# Single replacements in a nanobody against HupF

The starting design was a 118-residue nanobody (VHH) for which no binding position on the target could be predicted with confidence. The target was the hydrogenase assembly protein HupF from Desulfobulbaceae, possibly a single domain of it. All structures and outcomes came from computational prediction, without experimental verification.

Target sequence: MCLAIPLQVRDLKYEEEGAEPSVAVVAGAGISKEIRLDMVDRLPEPGEYVIVHAGFAIHTLSAEEAEQNLGLLRAMAESLAKAGQLPEILPE

Starting design: EVQLVESGGGLVQPGGSLRLSCAASDYTSSTQRWGWYRQAPGKGREFVAAIRIGGDTSYADSVKGRFTISRDNSKNTVYLQMNSLRAEDTAVYYCAALVLGEYPEKYWGQGTQVTVSS

A model of the two together, with the target as the first chain:
């Protein structure tokens, strides 16, 4: 399981007249950017989330799955804060 | 390196069916997207169908309802079932794979001829 911050899909862009989008506009964790969809396991809908690697979405999460993922990250951060050590956490 | 080999092309009458296969030379668990493309004489290569590693499929409007893409991961093979074939489906059909290694890479097959003629 790769622990990464999901980014929310806000919009989809099409490069060719055809059946599938090629780019998603995503936002989250203080960033907003365009991400290639060529490599993603399933195409997201706006409102869903993606895990990004090297400018490409690689995995799509439903909103529910993303909330679970974000909840895990928050729980990790809270545990580190209670130990008096809370570095900035940037999952790979 | 992934090598793709298409098969199943041939001559068929209008209204007929063909099933194309695209076999990958090696285990392709890192392959994120398989696609079928076609090129008719004197025309550019056009998108036909794609299937992603998560199972999501896409089709060009001209083939929706007639063609079905599928895959069998145990055989490293992607299929294109073509039904209700028409003269305008005549083309060389190419398989393509998008593979995620250190960098994204695209591989193409050699093509298989489909001819729809009475």
């Amino acid at each position: 399981m790769c622990l990464a911050i999901p980014l929310q899909v806000r919009d989809l862009k099409y490069e060719e007249e055809g059946a599938e989008p090629s780019v998603a506009v995503v936002a989250g964790a203080g960033i907003s950017k365009e991400i290639r969809l060529d490599m993603v396991d399933r195409l997201p809908e706006p409102g869903e989330y993606v895990i990004v690697h090297a400018g490409f979405a690689i995995h799509t999460l439903s909103a529910e799955e993303a909330e679970q993922n974000l909840g895990l990250l928050r729980a990790m951060a809270e545990s580190l804060a209670k130990a008096g050590q809370l570095p900035e956490i940037l999952p790979e | 390196e992934v090598q793709l080999v298409e098969s199943g092309g041939g001559l068929v009458q209008p209204g007929g069916s063909l099933r194309l296969s695209c076999a990958a030379s090696d285990y392709t668990s890192s392959t994120q997207r398989w696609g079928w493309y076609r090129q008719a004489p004197g025309k550019g290569r056009e998108f036909v169908a794609a299937i992603r590693i998560g199972g999501d499929t896409s089709y060009a409007d001209s083939v929706k309802g007639r063609f079905t893409i599928s895959r069998d991961n145990s055989k490293n093979t992607v299929y294109l079932q073509m039904n209700s074939l028409r003269a305008e489906d005549t083309a060389v059909y190419y398989c393509a794979a998008l593979v995620l290694g250190e960098y994204p890479e695209k591989y193409w097959g050699q093509g298989t001829q489909v001819t729809v003629s009475s």

Residues are numbered sequentially along each chain, not by an antibody convention. Each variant carried one replacement in the binder and was compared with the baseline, the best design up to that point.

## R33K

The variant carrying R33K, in CDR1, was predicted to underperform the baseline in binding. Neither design had a reliable placement, so no contact could account for the loss. Lysine preserved the positive charge, which suggested that charge alone was insufficient here.

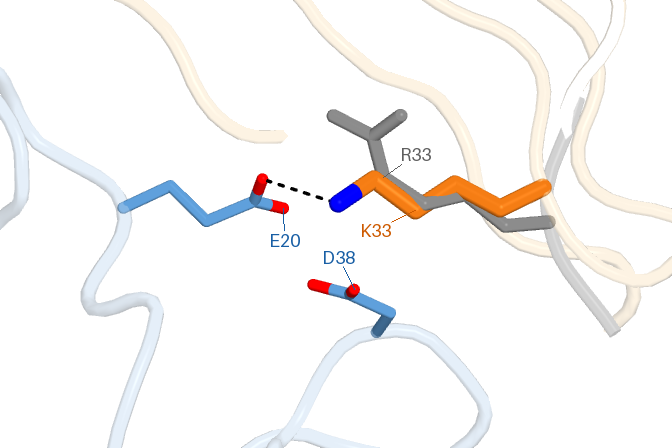
R33K near target E20 and D38, with the old side chain in gray, the new one in orange and target residues in blue. These views use one predicted model apiece and draw its polar contacts as dashes; a bond that most other predictions lack is treated as absent in the text.

## S58D

With S58D, in CDR2, predicted binding was essentially unaffected. A small hydroxyl side chain became an acid, but the binder's position remained uncertain and the baseline was retained.

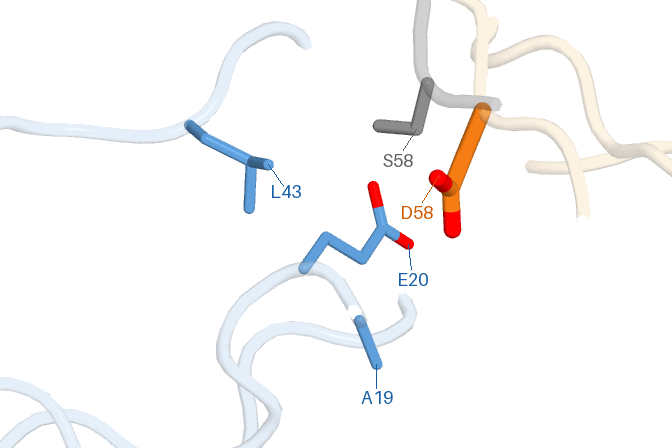
S58D with target A19, E20 and L43.

## I53L

For I53L, also in CDR2, the modelled association was on par with the baseline. The replacement moved the branch point of a hydrophobic side chain without settling the binding mode, and was not kept.

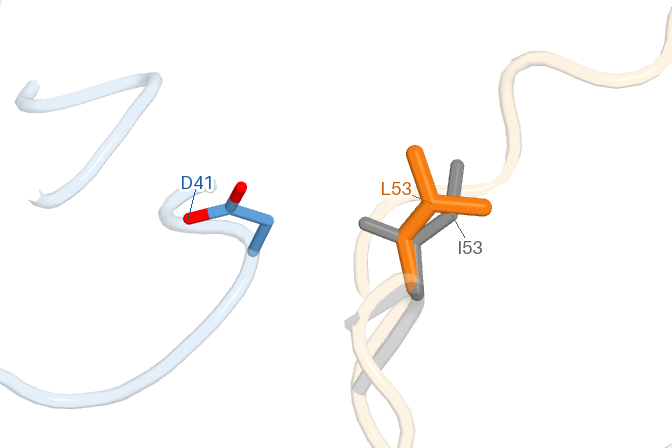
I53L with target D41.

## Y59I

The Y59I variant roughly matched the baseline in predicted binding. Exchanging this CDR2 aromatic for a smaller aliphatic residue left the interface undefined, and tyrosine stayed.

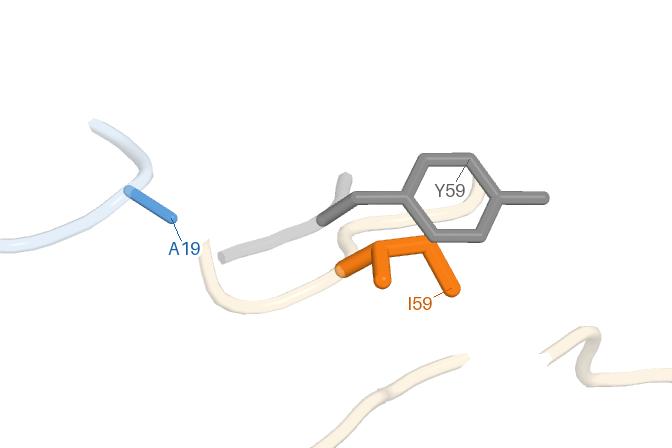
Y59I with target A19.

## R33Y

Predicted binding suffered with R33Y. A neutral aromatic ring took the place of the flexible, charged arginine, although no dependable contacts were available to explain the decline.

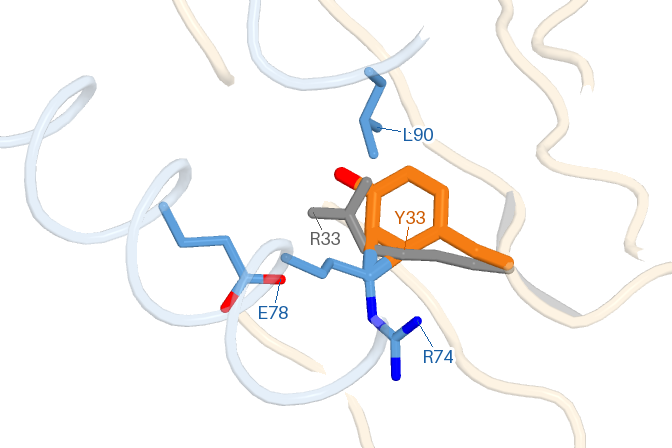
R33Y with target R74, E78 and L90, the old binder superimposed on the new pose.

## R33N

For R33N, the computed association was disfavored relative to the baseline. The placement again remained unresolved. Asparagine can donate hydrogen bonds, but lacks both the reach and the charge of arginine.

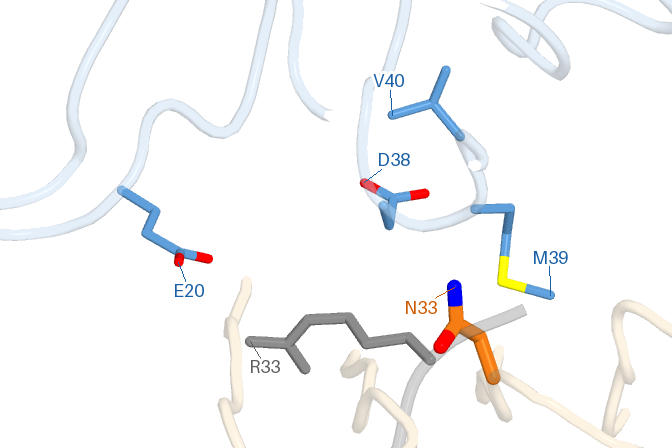
R33N with target E20, D38, M39 and V40.

## Q32I

The variant carrying Q32I, in CDR1, was predicted to bind less well than the baseline. Isoleucine removed the side chain's capacity for hydrogen bonding, but without a trustworthy complex this could not be established as the cause. Glutamine was retained.

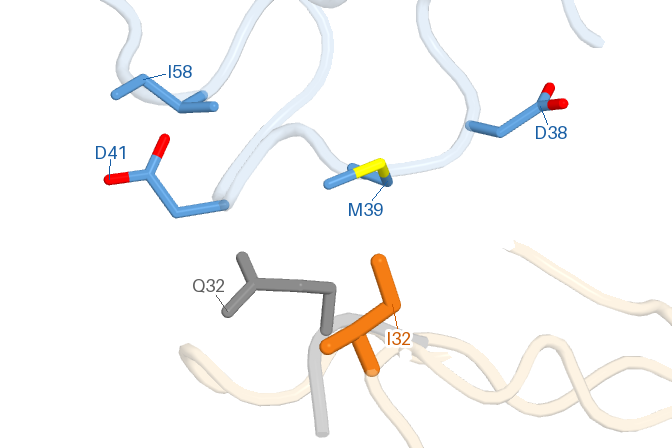
Q32I with target D38, M39, D41 and I58.

## R33F

With R33F, modelled binding declined, and the binder still had no well-defined position. Basic, polar and aromatic substitutes had now all fallen short, pointing to a need for arginine's particular combination of length, charge and hydrogen-bonding geometry.

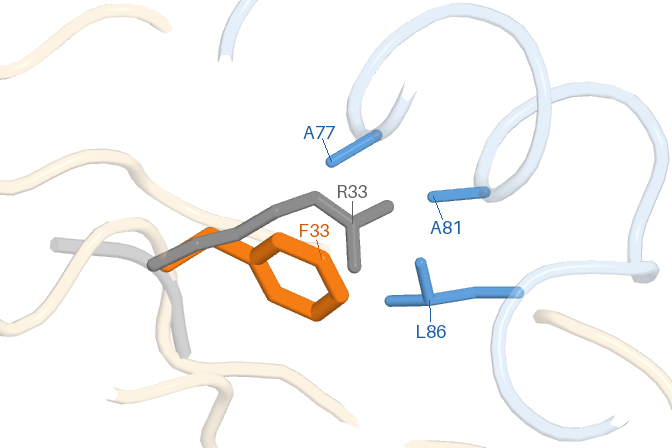
R33F with target A77, A81 and L86, the old binder superimposed on the new pose.

## D56Q

For D56Q, in CDR2, the predicted association was favored over the baseline. The binder now adopted a defined position, in which Q56 lay against target L43 and hydrogen-bonded to its backbone.

This target loop also carries the acidic D38 and D41, with E20 nearby. Removing a negative charge may therefore have eased the approach, while the longer amide side chain supplied a backbone contact. The variant became the baseline.

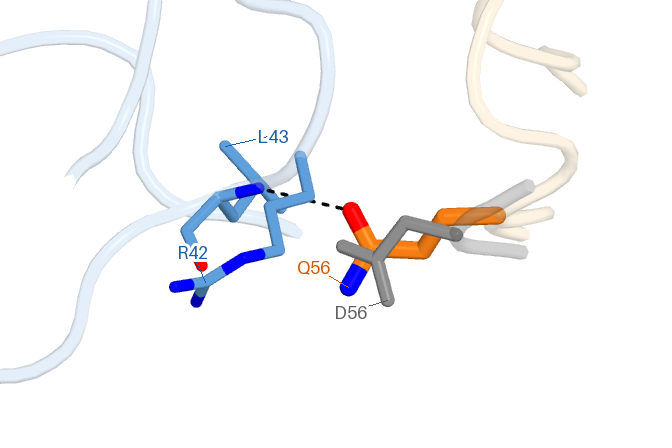
D56Q with target R42 and L43.

## R52H on the D56Q baseline

The variant carrying R52H, in CDR2, fell far below the baseline in predicted binding. R52 had formed a salt bridge with target E20, hydrogen-bonded to the backbone of L37, D38 and V40, and rested against D41 and L43. With histidine, the complex could no longer be placed reliably. The shorter, largely neutral ring probably could not replace a guanidinium group that tied two target loops to the binder. R52 was retained.

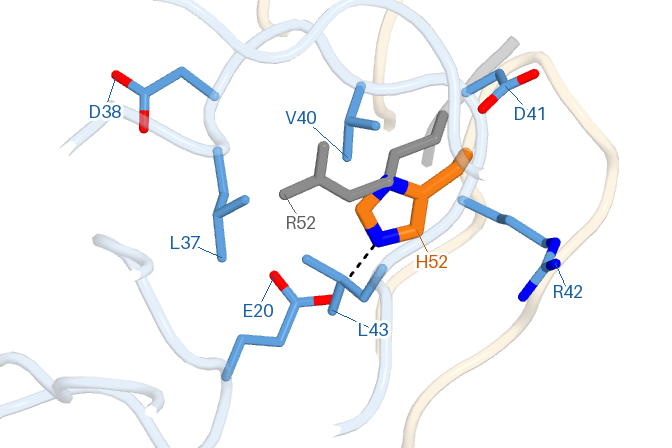
R52H with target E20, L37, D38, V40, D41, R42 and L43.

## Q32R

Predicted binding improved with Q32R. Glutamine had only made packing contact with target M39. Arginine kept that contact and added hydrogen bonds to the backbone of M39 and of I58, a strand residue of the target.

No salt bridge appeared, so the gain was most plausibly due to a long hydrogen-bond donor reaching exposed backbone. This also fitted the earlier loss with isoleucine, which offers no such donor. Q32R was carried forward with D56Q.

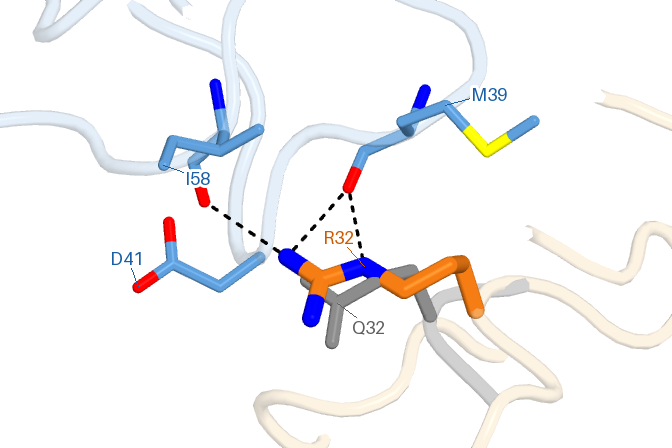
Q32R with target M39, D41 and I58.

## R52H on the Q32R/D56Q baseline

For R52H in this background, the modelled association was strongly disfavored. The binder held a defined position this time. H52 hydrogen-bonded to target E20 and the V40 backbone, and still contacted D41 and L43. However, the salt bridge and the bonds to the L37 and D38 backbone were gone. Partial imitation of arginine appeared inadequate, and the baseline stood.

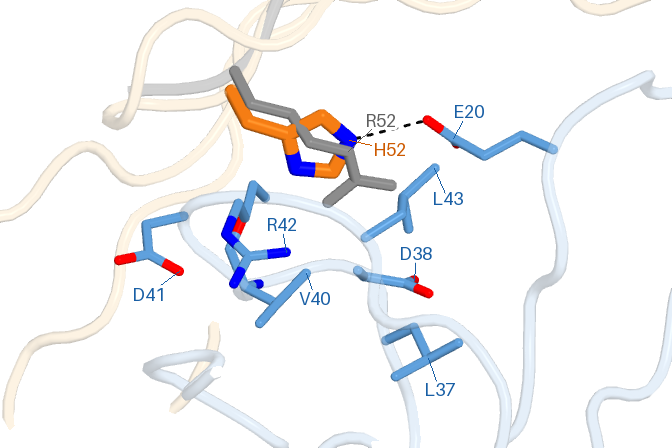
R52H in the Q32R/D56Q background, with target E20, L37, D38, V40, D41, R42 and L43.

## S58G

The S58G variant was predicted to bind about as well as the baseline. Binder S58 had lain against target E20 and hydrogen-bonded to it, whereas glycine only grazed that residue. The bond therefore seemed to contribute little, perhaps because R52 already engaged E20. Serine was kept.

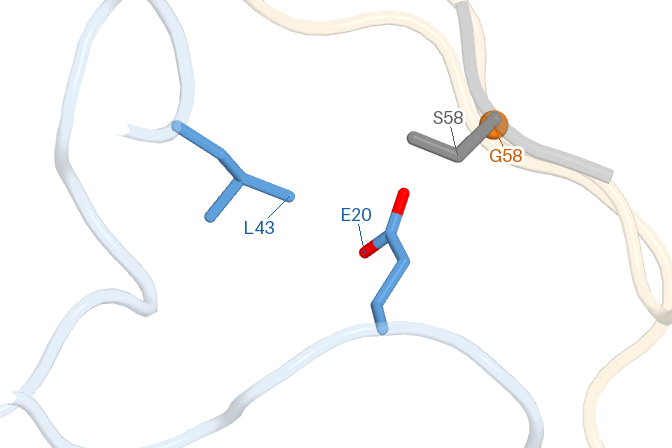
S58G with target E20 and L43.

## R52T

With R52T, predicted binding dropped sharply and the defined placement was lost. Threonine is short and uncharged, and presumably could neither pair with target E20 as arginine had nor span the backbone from L37 to V40. The replacement was discarded.

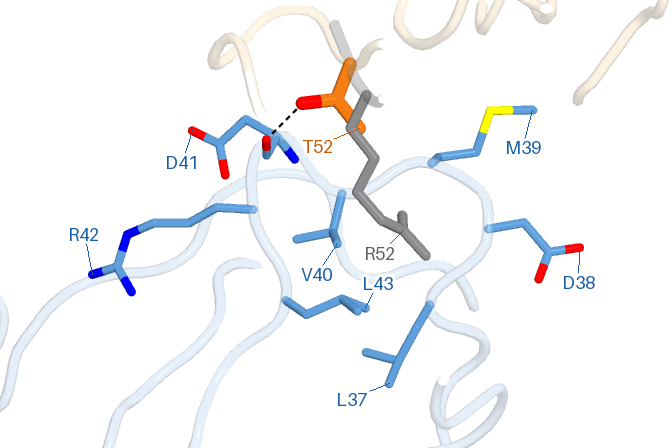
R52T with target L37, D38, M39, V40, D41, R42 and L43.

## L98D

For L98D, in CDR3, the computed association was favored over the baseline. Leucine had contacted target D38 and M39. Aspartate kept the M39 contact but brought a negative charge close to D38. Elsewhere, binder R52 lost its hydrogen bond to the D38 backbone, and binder P104 lost contact with M39.

These changes would ordinarily be unfavorable, and they did not explain the gain. The variant became the baseline.

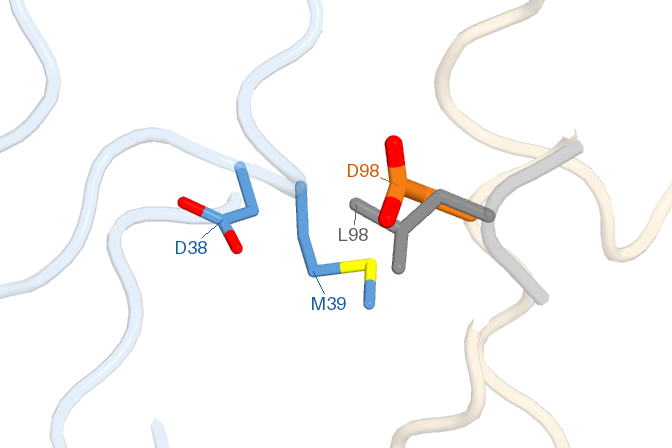
L98D with target D38 and M39.

## R52H on the Q32R/D56Q/L98D baseline

The variant carrying R52H was predicted to bind far more weakly than this baseline. Histidine hydrogen-bonded to target E20 and the V40 backbone and stayed against L43. It lacked arginine's salt bridge, its bond to the L37 backbone and its packing with D41. The large loss in every background tested supported a central role for R52.

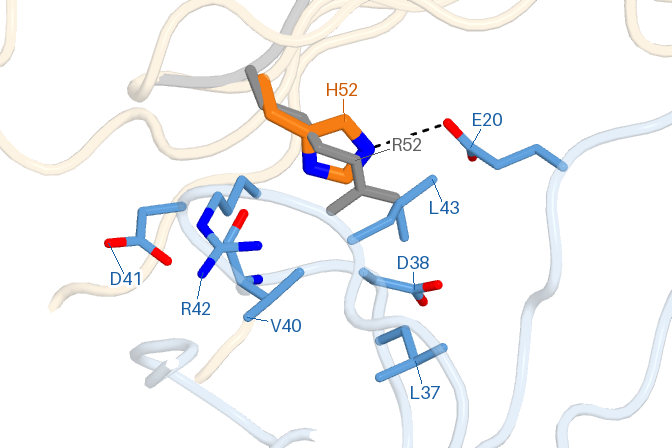
R52H in the Q32R/D56Q/L98D background, with target E20, L37, D38, V40, D41, R42 and L43.

## Final design

The best design combined Q32R, D56Q and L98D. Its predicted binding was far better than that of the starting design, and its interface was modelled with moderate confidence.

Final sequence: EVQLVESGGGLVQPGGSLRLSCAASDYTSSTRRWGWYRQAPGKGREFVAAIRIGGQTSYADSVKGRFTISRDNSKNTVYLQMNSLRAEDTAVYYCAADVLGEYPEKYWGQGTQVTVSS

The site comprised mainly the target loops around E20 and from L37 to L43, together with strand residues F56 and I58. Binder R33 formed salt bridges with both E20 and D38, a plausible reason why none of its replacements had succeeded.

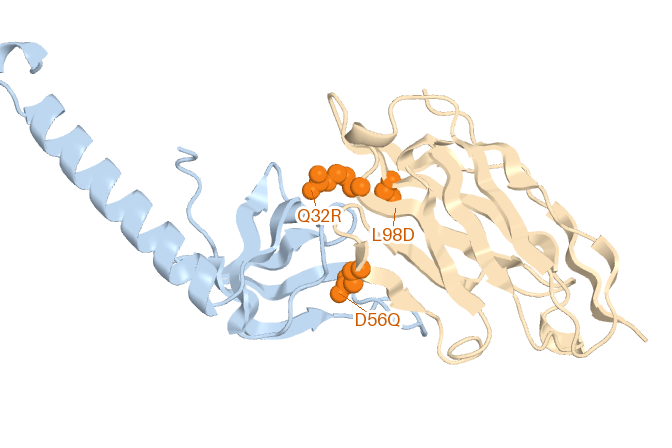
The final complex, with the target in pale blue, the binder in pale orange and side chains that differ from the start as orange spheres.

## What the predictions favored against HupF

The predictions favored long side chains able to hydrogen-bond with an acidic loop surface and its exposed backbone. Three binder arginines were prominent: R52 joined target E20 to the L37 and V40 backbone, R33 paired with E20 and D38, and R32 reached the backbone of M39 and I58. At binder position 56, neutral glutamine, bonded to the L43 backbone, was preferred to aspartate. Aspartate was preferred to leucine at position 98 for no evident reason, so acidic residues were not uniformly disfavored.

Further modelled contacts came from binder F47 against target A19 and E20, L100 against M39, P104 against F56, and the G54 backbone bonded to that of D41. Their importance was not tested. Binder position 58 tolerated glycine, while the neutral results for S58D, I53L and Y59I were weak evidence because they preceded a defined interface.

The replacements to avoid, according to the predictions, were histidine or threonine at binder position 52 above all, followed by isoleucine at position 32 and any of the tested substitutes for R33, including lysine.